# An antibody Fv against a Micromonospora phage tail tube protein

The starting design is an antibody Fv that sits across two loops and the neighbouring strands of a phage tail tube protein from Micromonospora. All structures and binding effects here come from computation, and none is measured.

Target: MSAVHGKHTVVTVATKDISAHCKTSSYEGSADVHDTTGYGKKAKTKSGGLLDGKFTCGGTYDSSETTGPRAAIKPLLGETVAVVRKPEGTGAGKPQDKFDAVVSKYVETNPVDDIVSWSAEFEISDEVDDTPQA

Starting design: VH: EVKLDETGGGLVQPGRPMKLSCVASGFTFSKSYMNWVRQSPEKGLEWVAQIRIKNDGYETYYSDSVKGRFTISRDDSKSSVYLQMNNLRVEDMGIYYCTGIRNYPQYWGQGTSVTVSS VL: DVVMTQTPLSLPVSLGDQASISCRSSQSLKDPVDENLLRWYLQKPGQSPKVLIYKASNRASGVPDRFSGSGSGTDFTLKISRVEAEDLGVYFCSQALQLPETFGGGTKLEIK

Predicted complex (target, then binder):
Amino acid sequence: MSAVHGKHTVVTVATKDISAHCKTSSYEGSADVHDTTGYGKKAKTKSGGLLDGKFTCGGTYDSSETTGPRAAIKPLLGETVAVVRKPEGTGAGKPQDKFDAVVSKYVETNPVDDIVSWSAEFEISDEVDDTPQA
Amino acid sequence: EVKLDETGGGLVQPGRPMKLSCVASGFTFSKSYMNWVRQSPEKGLEWVAQIRIKNDGYETYYSDSVKGRFTISRDDSKSSVYLQMNNLRVEDMGIYYCTGIRNYPQYWGQGTSVTVSS
Amino acid sequence: DVVMTQTPLSLPVSLGDQASISCRSSQSLKDPVDENLLRWYLQKPGQSPKVLIYKASNRASGVPDRFSGSGSGTDFTLKISRVEAEDLGVYFCSQALQLPETFGGGTKLEIK
Repeated sequence: MSAVHGKHTVVTVATKDISAHCKTSSYEGSADVHDTTGYGKKAKTKSGGLLDGKFTCGGTYDSSETTGPRAAIKPLLGETVAVVRKPEGTGAGKPQDKFDAVVSKYVETNPVDDIVSWSAEFEISDEVDDTPQA
Repeated sequence: EVKLDETGGGLVQPGRPMKLSCVASGFTFSKSYMNWVRQSPEKGLEWVAQIRIKNDGYETYYSDSVKGRFTISRDDSKSSVYLQMNNLRVEDMGIYYCTGIRNYPQYWGQGTSVTVSS
Repeated sequence: DVVMTQTPLSLPVSLGDQASISCRSSQSLKDPVDENLLRWYLQKPGQSPKVLIYKASNRASGVPDRFSGSGSGTDFTLKISRVEAEDLGVYFCSQALQLPETFGGGTKLEIK
């Protein structure tokens, strides 16, 4: 049974649509804080810096498929790639996040079964473009 | 209906070879990982070997207890999987099942008995 | 290798009783997407094992709803809400997370 995200989430990595193999995705963002005086108990004042982000997605794929995450993502480990995420699916005016990220981790089970569980981590390398879809 | 038919078992002396065969039907054999699992009173159920599919180069995997002595192979045109067992030991005796999996249902044959006795 | 420990080894019941069988793994059976890759099997006398439950809680096709699986991580339970004569046999758990697949020692469900 293939996993289909329907209209909930679309994920494209290096122009390849991997949505059918994504069951989960998450974004973890942070901002650097420069050390300045002014925070109460901490005795240091901090100012904003670059936003560091990590995008994670994972799911399952059928090992008999030739276009799954092993083919689409694993060879890109260590490379900077374009990622497009559409959390409410494709459609004019719907939300969309575009960013470049380094593929920092790719994990698969060493499966007993022909359905493989996988995940990948992407270290966001520049600002996220969250302009809605055209 | 899924069917897995093991053959080739029997009595063998220690140190001698034996080859098991399994013929499958009722599922897409060429897209399924195939395994041998054995069952004995002393060790229960014990996975023996796996062969994967063409997309991953027909990779093979073996339990440590049989590595170097057993060879799993498949012939997709005959929907068959094989287990060549060399240098058999008493601890290898048991019922050998051919198993296959396609998208979570796991299928087991009826088993073929291997007796290793001097 | 993942060690699978099953209790009890023998479970005498009367027909109509609820039965509960425990399986514990030496490490978490969660995969990268938080699914628990544990199976339950029934081996009836003279037959090969047949899958009852996959991914800890999903019944295989044709398995009655009186069978239910639960648990997460390292601790798993198979319950039979009302035991019938056709349920007698030996139950095994196994982990499907990584090779080698490993099995519990079995639980014999038998009439008191």

Numbering is sequential along each chain, not by an antibody scheme. The heavy chain lies against the target loop carrying Ser63 and Ser64, while the light chain reaches target Lys23 and Ser117. Both meet the target loop from Thr109 to Asp114.

## The CDR-H2 and CDR-L3 contacts

Problem: Is heavy-chain p.Asp56Glu harmful or helpful?

Solution: Harmful, the prediction suggests. Asp56 only grazes target Arg70, and the glutamate version cannot be placed reliably on the target. So faint a contact does not explain the decline.

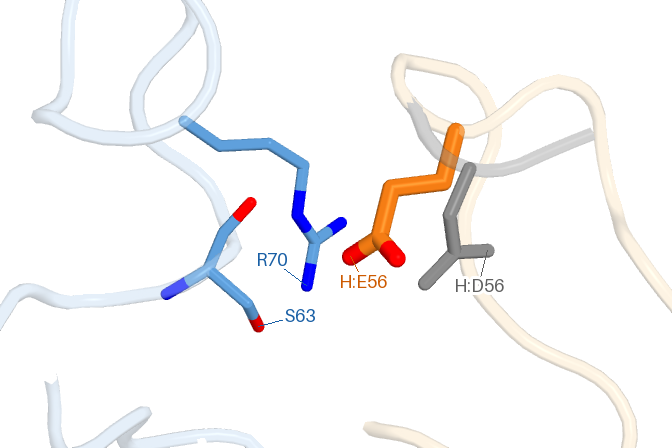
Heavy-chain p.Asp56Glu near target Ser63 and Arg70, with the old side chain gray, the new one orange and target residues blue. Each close-up shows one of several predicted models, with close polar atoms joined by dashes; only those that persist from model to model count as bonds in the text.

Problem: Compared with the running best, still the starting design, does light-chain p.Ala96Gly improve binding?

Solution: No, predicted binding declines. Ala96 rests against target Val112, and no dependable structure emerges with glycine. Losing the methyl group probably removes a nonpolar contact and loosens CDR-L3.

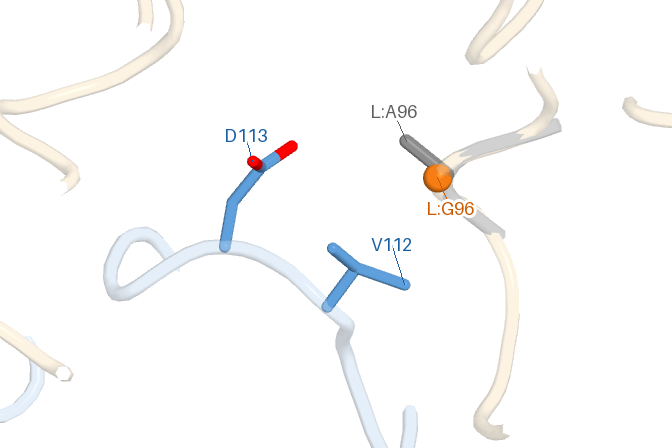
Light-chain p.Ala96Gly beside target Val112 and Asp113.

Problem: Is heavy-chain p.Asn55Asp affinity-enhancing, affinity-reducing or affinity-neutral?

Solution: Affinity-reducing, as modelled. Asn55 touches target Ser64 and hydrogen-bonds to its backbone, whereas the aspartate's position is uncertain. Aspartate lacks the amide hydrogen donor, and its charge may suit a loop containing target Glu65 poorly.

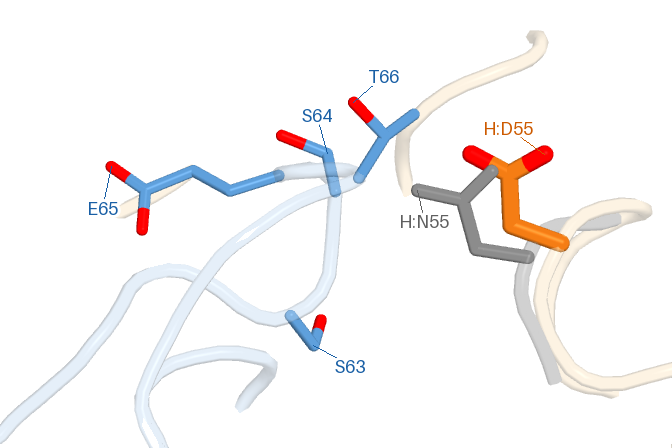
Heavy-chain p.Asn55Asp with target Ser63, Ser64, Glu65 and Thr66.

Problem: Could heavy-chain p.Lys31Ser + light-chain p.Leu99Pro cost the binder some of its grip?

Solution: No, the predicted grip stays about the same. Lys31 lies against target Ser64, while Leu99 touches target Val112 and makes a backbone hydrogen bond with target Asn110. The new arrangement is unresolved, so contacts cannot explain the tie. Neither replacement is kept.

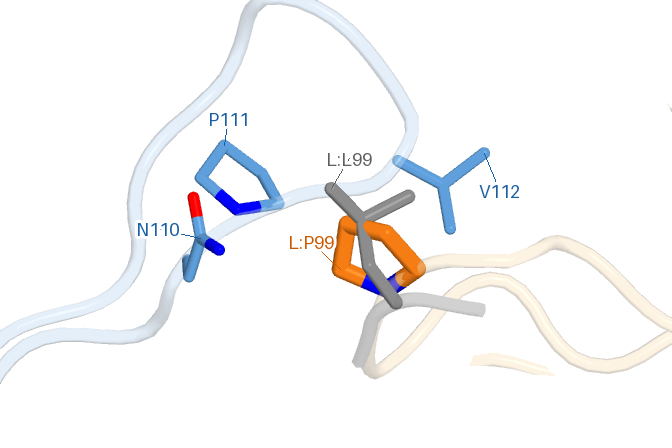
Light-chain p.Leu99Pro with target Asn110, Pro111 and Val112.

Problem: Does heavy-chain p.Arg52Gln harm or help?

Solution: It is predicted to harm. Arg52 hydrogen-bonds to target Asn110 and the backbone of target Pro111, and also leans on that proline. Glutamine yields no trustworthy placement, and may be too short to make both bonds.

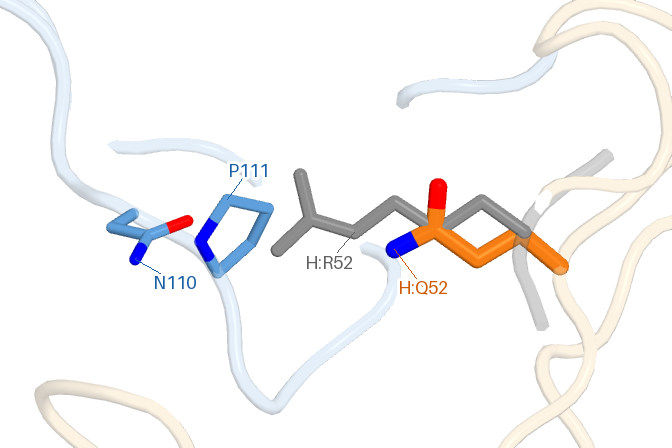
Heavy-chain p.Arg52Gln beside target Asn110 and Pro111.

## Around the target's Pro111, Val112 and Asp113

Problem: Does the heavy-chain p.Tyr33Phe + light-chain p.Glu35Gln version bind better than the running best?

Solution: No, computed binding is on a par. Phe33 retains the tyrosine's contacts with target Ser63, Asp113 and Asp114, and adds Pro111. Gln35 gives up a salt bridge to target Lys23, merely brushing that residue and target Thr60 and Ser117. Both changes could be minor, or they could cancel. The pair is set aside.

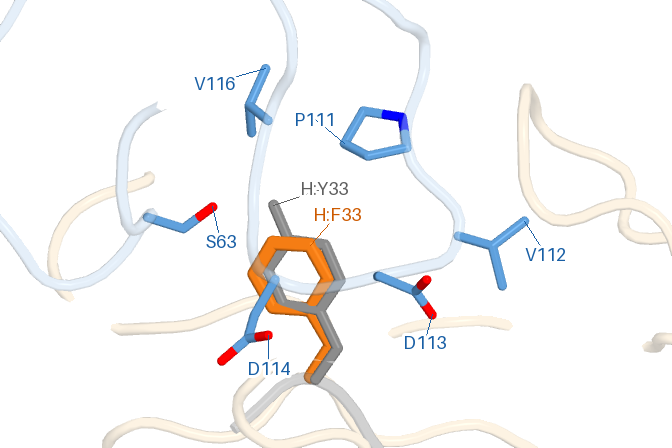
Heavy-chain p.Tyr33Phe with target Ser63, Pro111, Asp113 and Asp114.

Problem: How would you categorise the effect of light-chain p.Arg39Leu on affinity?

Solution: Affinity-reducing, by prediction. Arg39 forms a salt bridge with target Asp113, and the leucine version has no clear binding position. A nonpolar side chain cannot replace that charge pairing, which likely accounts for the loss.

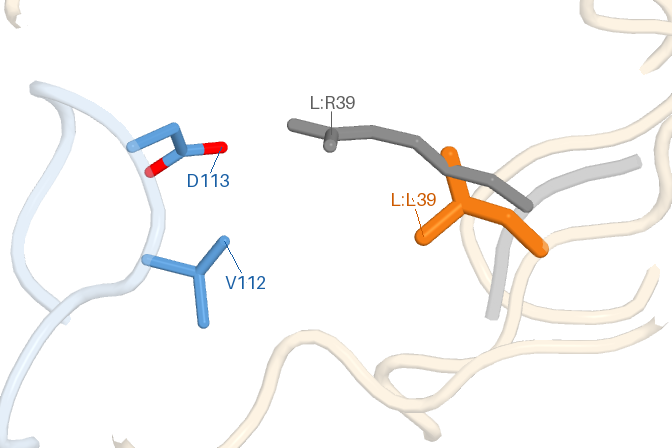
Light-chain p.Arg39Leu beside target Val112 and Asp113.

Problem: Could heavy-chain p.Tyr33Asp weaken the binder's hold?

Solution: Yes, the modelled hold loosens. The tyrosine ring lies against target Ser63, Asp113 and Asp114, while aspartate's contacts remain undetermined. A short, negative side chain would plausibly fill less space and repel both target aspartates.

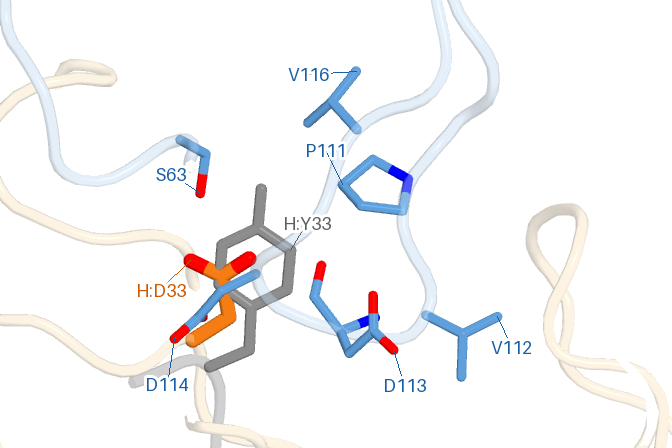
Heavy-chain p.Tyr33Asp with target Ser63, Asp113 and Asp114.

Problem: Is heavy-chain p.Arg52Met harmful or helpful?

Solution: Harmful, in the computed comparison. This complex is also poorly defined, but methionine cannot donate arginine's hydrogen bonds to target Asn110 and Pro111. Taken with the glutamine result, this suggests the position needs both reach and hydrogen donors.

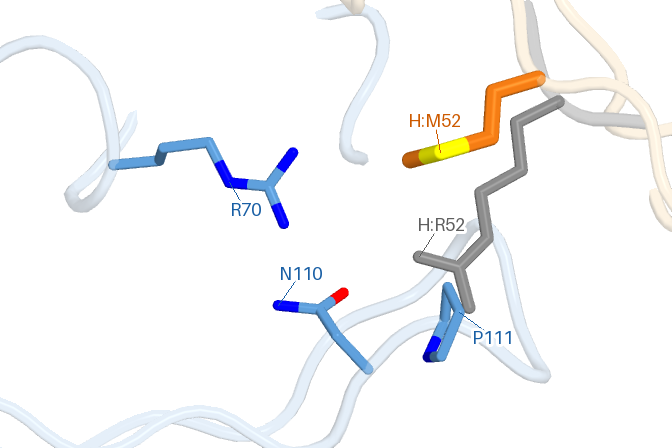
Heavy-chain p.Arg52Met with target Arg70, Asn110 and Pro111.

Problem: Against the running best, does heavy-chain p.Tyr33Trp + light-chain p.Arg39Tyr improve binding?

Solution: No, binding is expected to decline, and the complex is not convincingly modelled. The pair enlarges the ring beside target Ser63, Asp113 and Asp114 and removes the charge that pairs with Asp113. Since leucine at light-chain 39 also scores below the arginine, tryptophan need not be the cause.

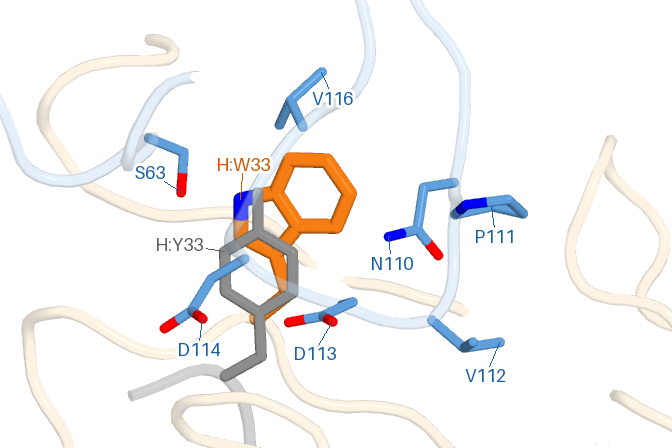
Heavy-chain p.Tyr33Trp with target Ser63 and the loop from Asn110 to Asp114.

Problem: Does heavy-chain p.Gln50Ile count as affinity-enhancing, affinity-reducing or affinity-neutral?

Solution: Roughly affinity-neutral, as predicted. Gln50 hydrogen-bonds to the backbone of target Val112, which an isoleucine side chain cannot do. That bond may be dispensable, though isoleucine's placement is too uncertain to tell. The starting design remains the running best.

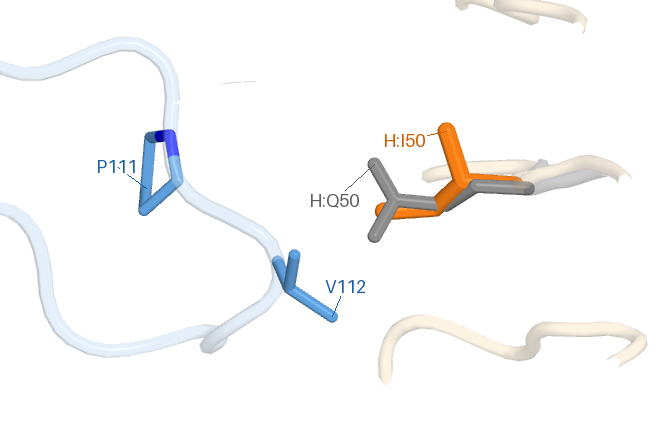
Heavy-chain p.Gln50Ile beside target Pro111 and Val112.

## The target's strands and acidic loop

Problem: Could light-chain p.Pro32Leu + p.Ala96Arg cost the binder some of its grip?

Solution: No, the predicted grip tightens greatly, and this design becomes the running best. In CDR-L1, Leu32 keeps proline's contacts with target Thr109, Ser117 and Trp118 and extends to Val107 and Glu108. It also makes a backbone hydrogen bond to target Ser117, perhaps using the amide hydrogen that proline lacks.

Arg96 still touches target Val112, and adds a backbone hydrogen bond with it and a salt bridge to target Asp113. Elsewhere, heavy-chain Tyr33 gains a hydrogen bond to target Ser63, while light-chain Asp31 loses one to target Ser117. Broader packing and charge pairing are both plausible causes, and neither replacement is tested alone.

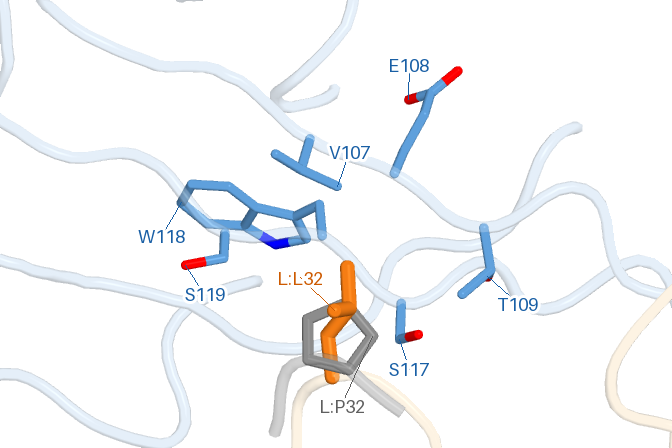
Light-chain p.Pro32Leu with target Val107, Glu108, Thr109, Ser117 and Trp118.

Problem: Does heavy-chain p.Arg102Ile harm or help?

Solution: It harms, according to the prediction. Arg102 in CDR-H3 forms salt bridges with target Asp62 and Asp114, whereas isoleucine makes no lasting contact. Backbone hydrogen bonds also vanish between heavy-chain Asn103 and target Asp114, and between light-chain Arg96 and target Val112. The arginine may therefore steady its neighbours too.

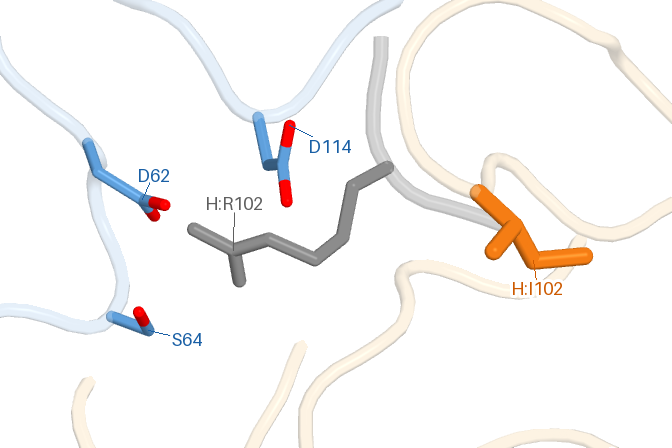
Heavy-chain p.Arg102Ile with target Asp62, Ser64 and Asp114.

Problem: Does the light-chain p.Leu99Ile version improve on the running best?

Solution: Yes, modelled binding improves, and the replacement is carried forward. In the running best, Leu99 touches target Val112 but lacks its original backbone hydrogen bond with target Asn110. Ile99 trades that touch for the bond. Its branch near the backbone may favor a suitable loop shape.

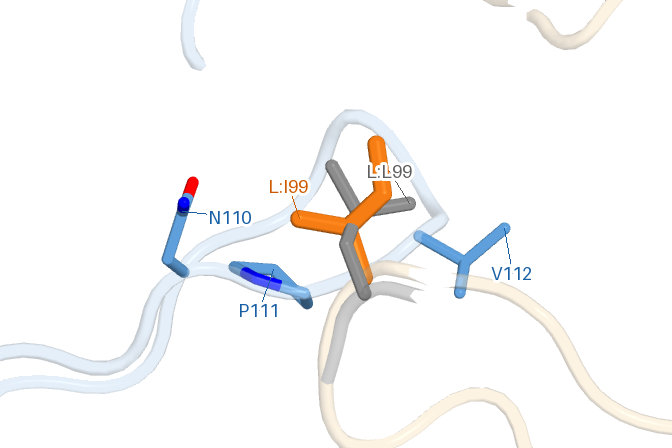
Light-chain p.Leu99Ile with target Asn110, Pro111 and Val112.

Problem: How would you categorise the effect of heavy-chain p.Tyr33Asn on affinity?

Solution: Strongly affinity-reducing, as computed. Tyrosine's hydrogen bond to target Ser63 and its packing on target Ser63, Asp113 and Asp114 give way to hydrogen bonds with Asp114 alone. Heavy-chain Asn103 loses its bond to that aspartate, although light-chain Ile99 gains contact with target Val112. Like aspartate, asparagine seems too small for this space.

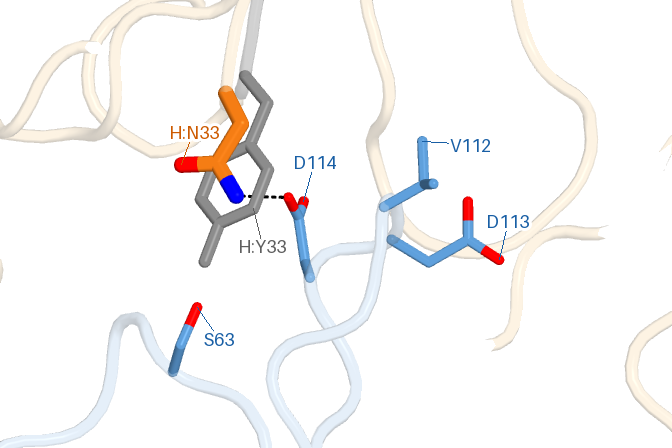
Heavy-chain p.Tyr33Asn with target Ser63, Val112, Asp113 and Asp114.

Problem: Could heavy-chain p.Tyr33Arg weaken the binder's hold?

Solution: No, the predicted hold tightens, and the replacement is kept. Arg33 gives up tyrosine's contacts with target Ser63 but still lies against target Asp113 and Asp114, and it hydrogen-bonds to the backbone of target Pro111, Val112 and Asp113. Light-chain Ile99 gains contact with target Val112, while heavy-chain Asn55 loses bonds to the backbone of target Ser63 and Glu65. Arginine probably combines the necessary bulk with donors that reach the loop's carbonyls.

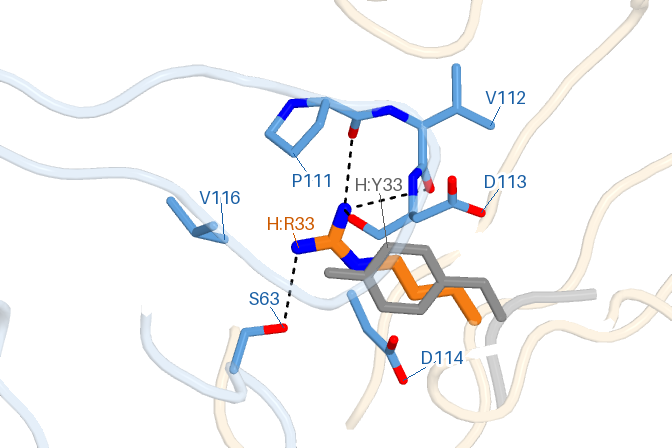
Heavy-chain p.Tyr33Arg with target Ser63, Pro111, Val112, Asp113 and Asp114.

## The whole interface

The best design overall carries heavy-chain p.Tyr33Arg and light-chain p.Pro32Leu + p.Ala96Arg + p.Leu99Ile. It is predicted to bind far better than the starting design, with a confidently modelled interface.

Final design: VH: EVKLDETGGGLVQPGRPMKLSCVASGFTFSKSRMNWVRQSPEKGLEWVAQIRIKNDGYETYYSDSVKGRFTISRDDSKSSVYLQMNNLRVEDMGIYYCTGIRNYPQYWGQGTSVTVSS VL: DVVMTQTPLSLPVSLGDQASISCRSSQSLKDLVDENLLRWYLQKPGQSPKVLIYKASNRASGVPDRFSGSGSGTDFTLKISRVEAEDLGVYFCSQRLQIPETFGGGTKLEIK

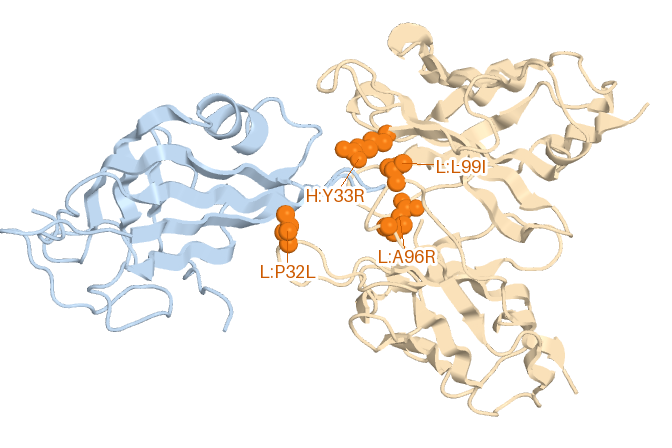
The final complex, with the target pale blue, the binder pale orange and side chains that differ from the start as orange spheres.

The predictions favor long, positive hydrogen donors around the target loop from Asn110 to Asp114. Arginines at heavy-chain 33 and 52 bond to its backbone, and those at light-chain 39 and 96 pair with target Asp113. Heavy-chain Arg102 is preferred over isoleucine, although its salt bridges are not evident in the final model.

They also favor light-chain Ile99 beside target Asn110 and Val112, a neutral amide at heavy-chain 55 beside target Ser64, and light-chain Leu32 against the target strands, with the caveat that Leu32 and Arg96 share their credit. They weigh against short side chains at heavy-chain 33, glycine at light-chain 96, glutamate at heavy-chain 56, added negative charge beside the acidic target loops, and neutral substitutes for the interface arginines.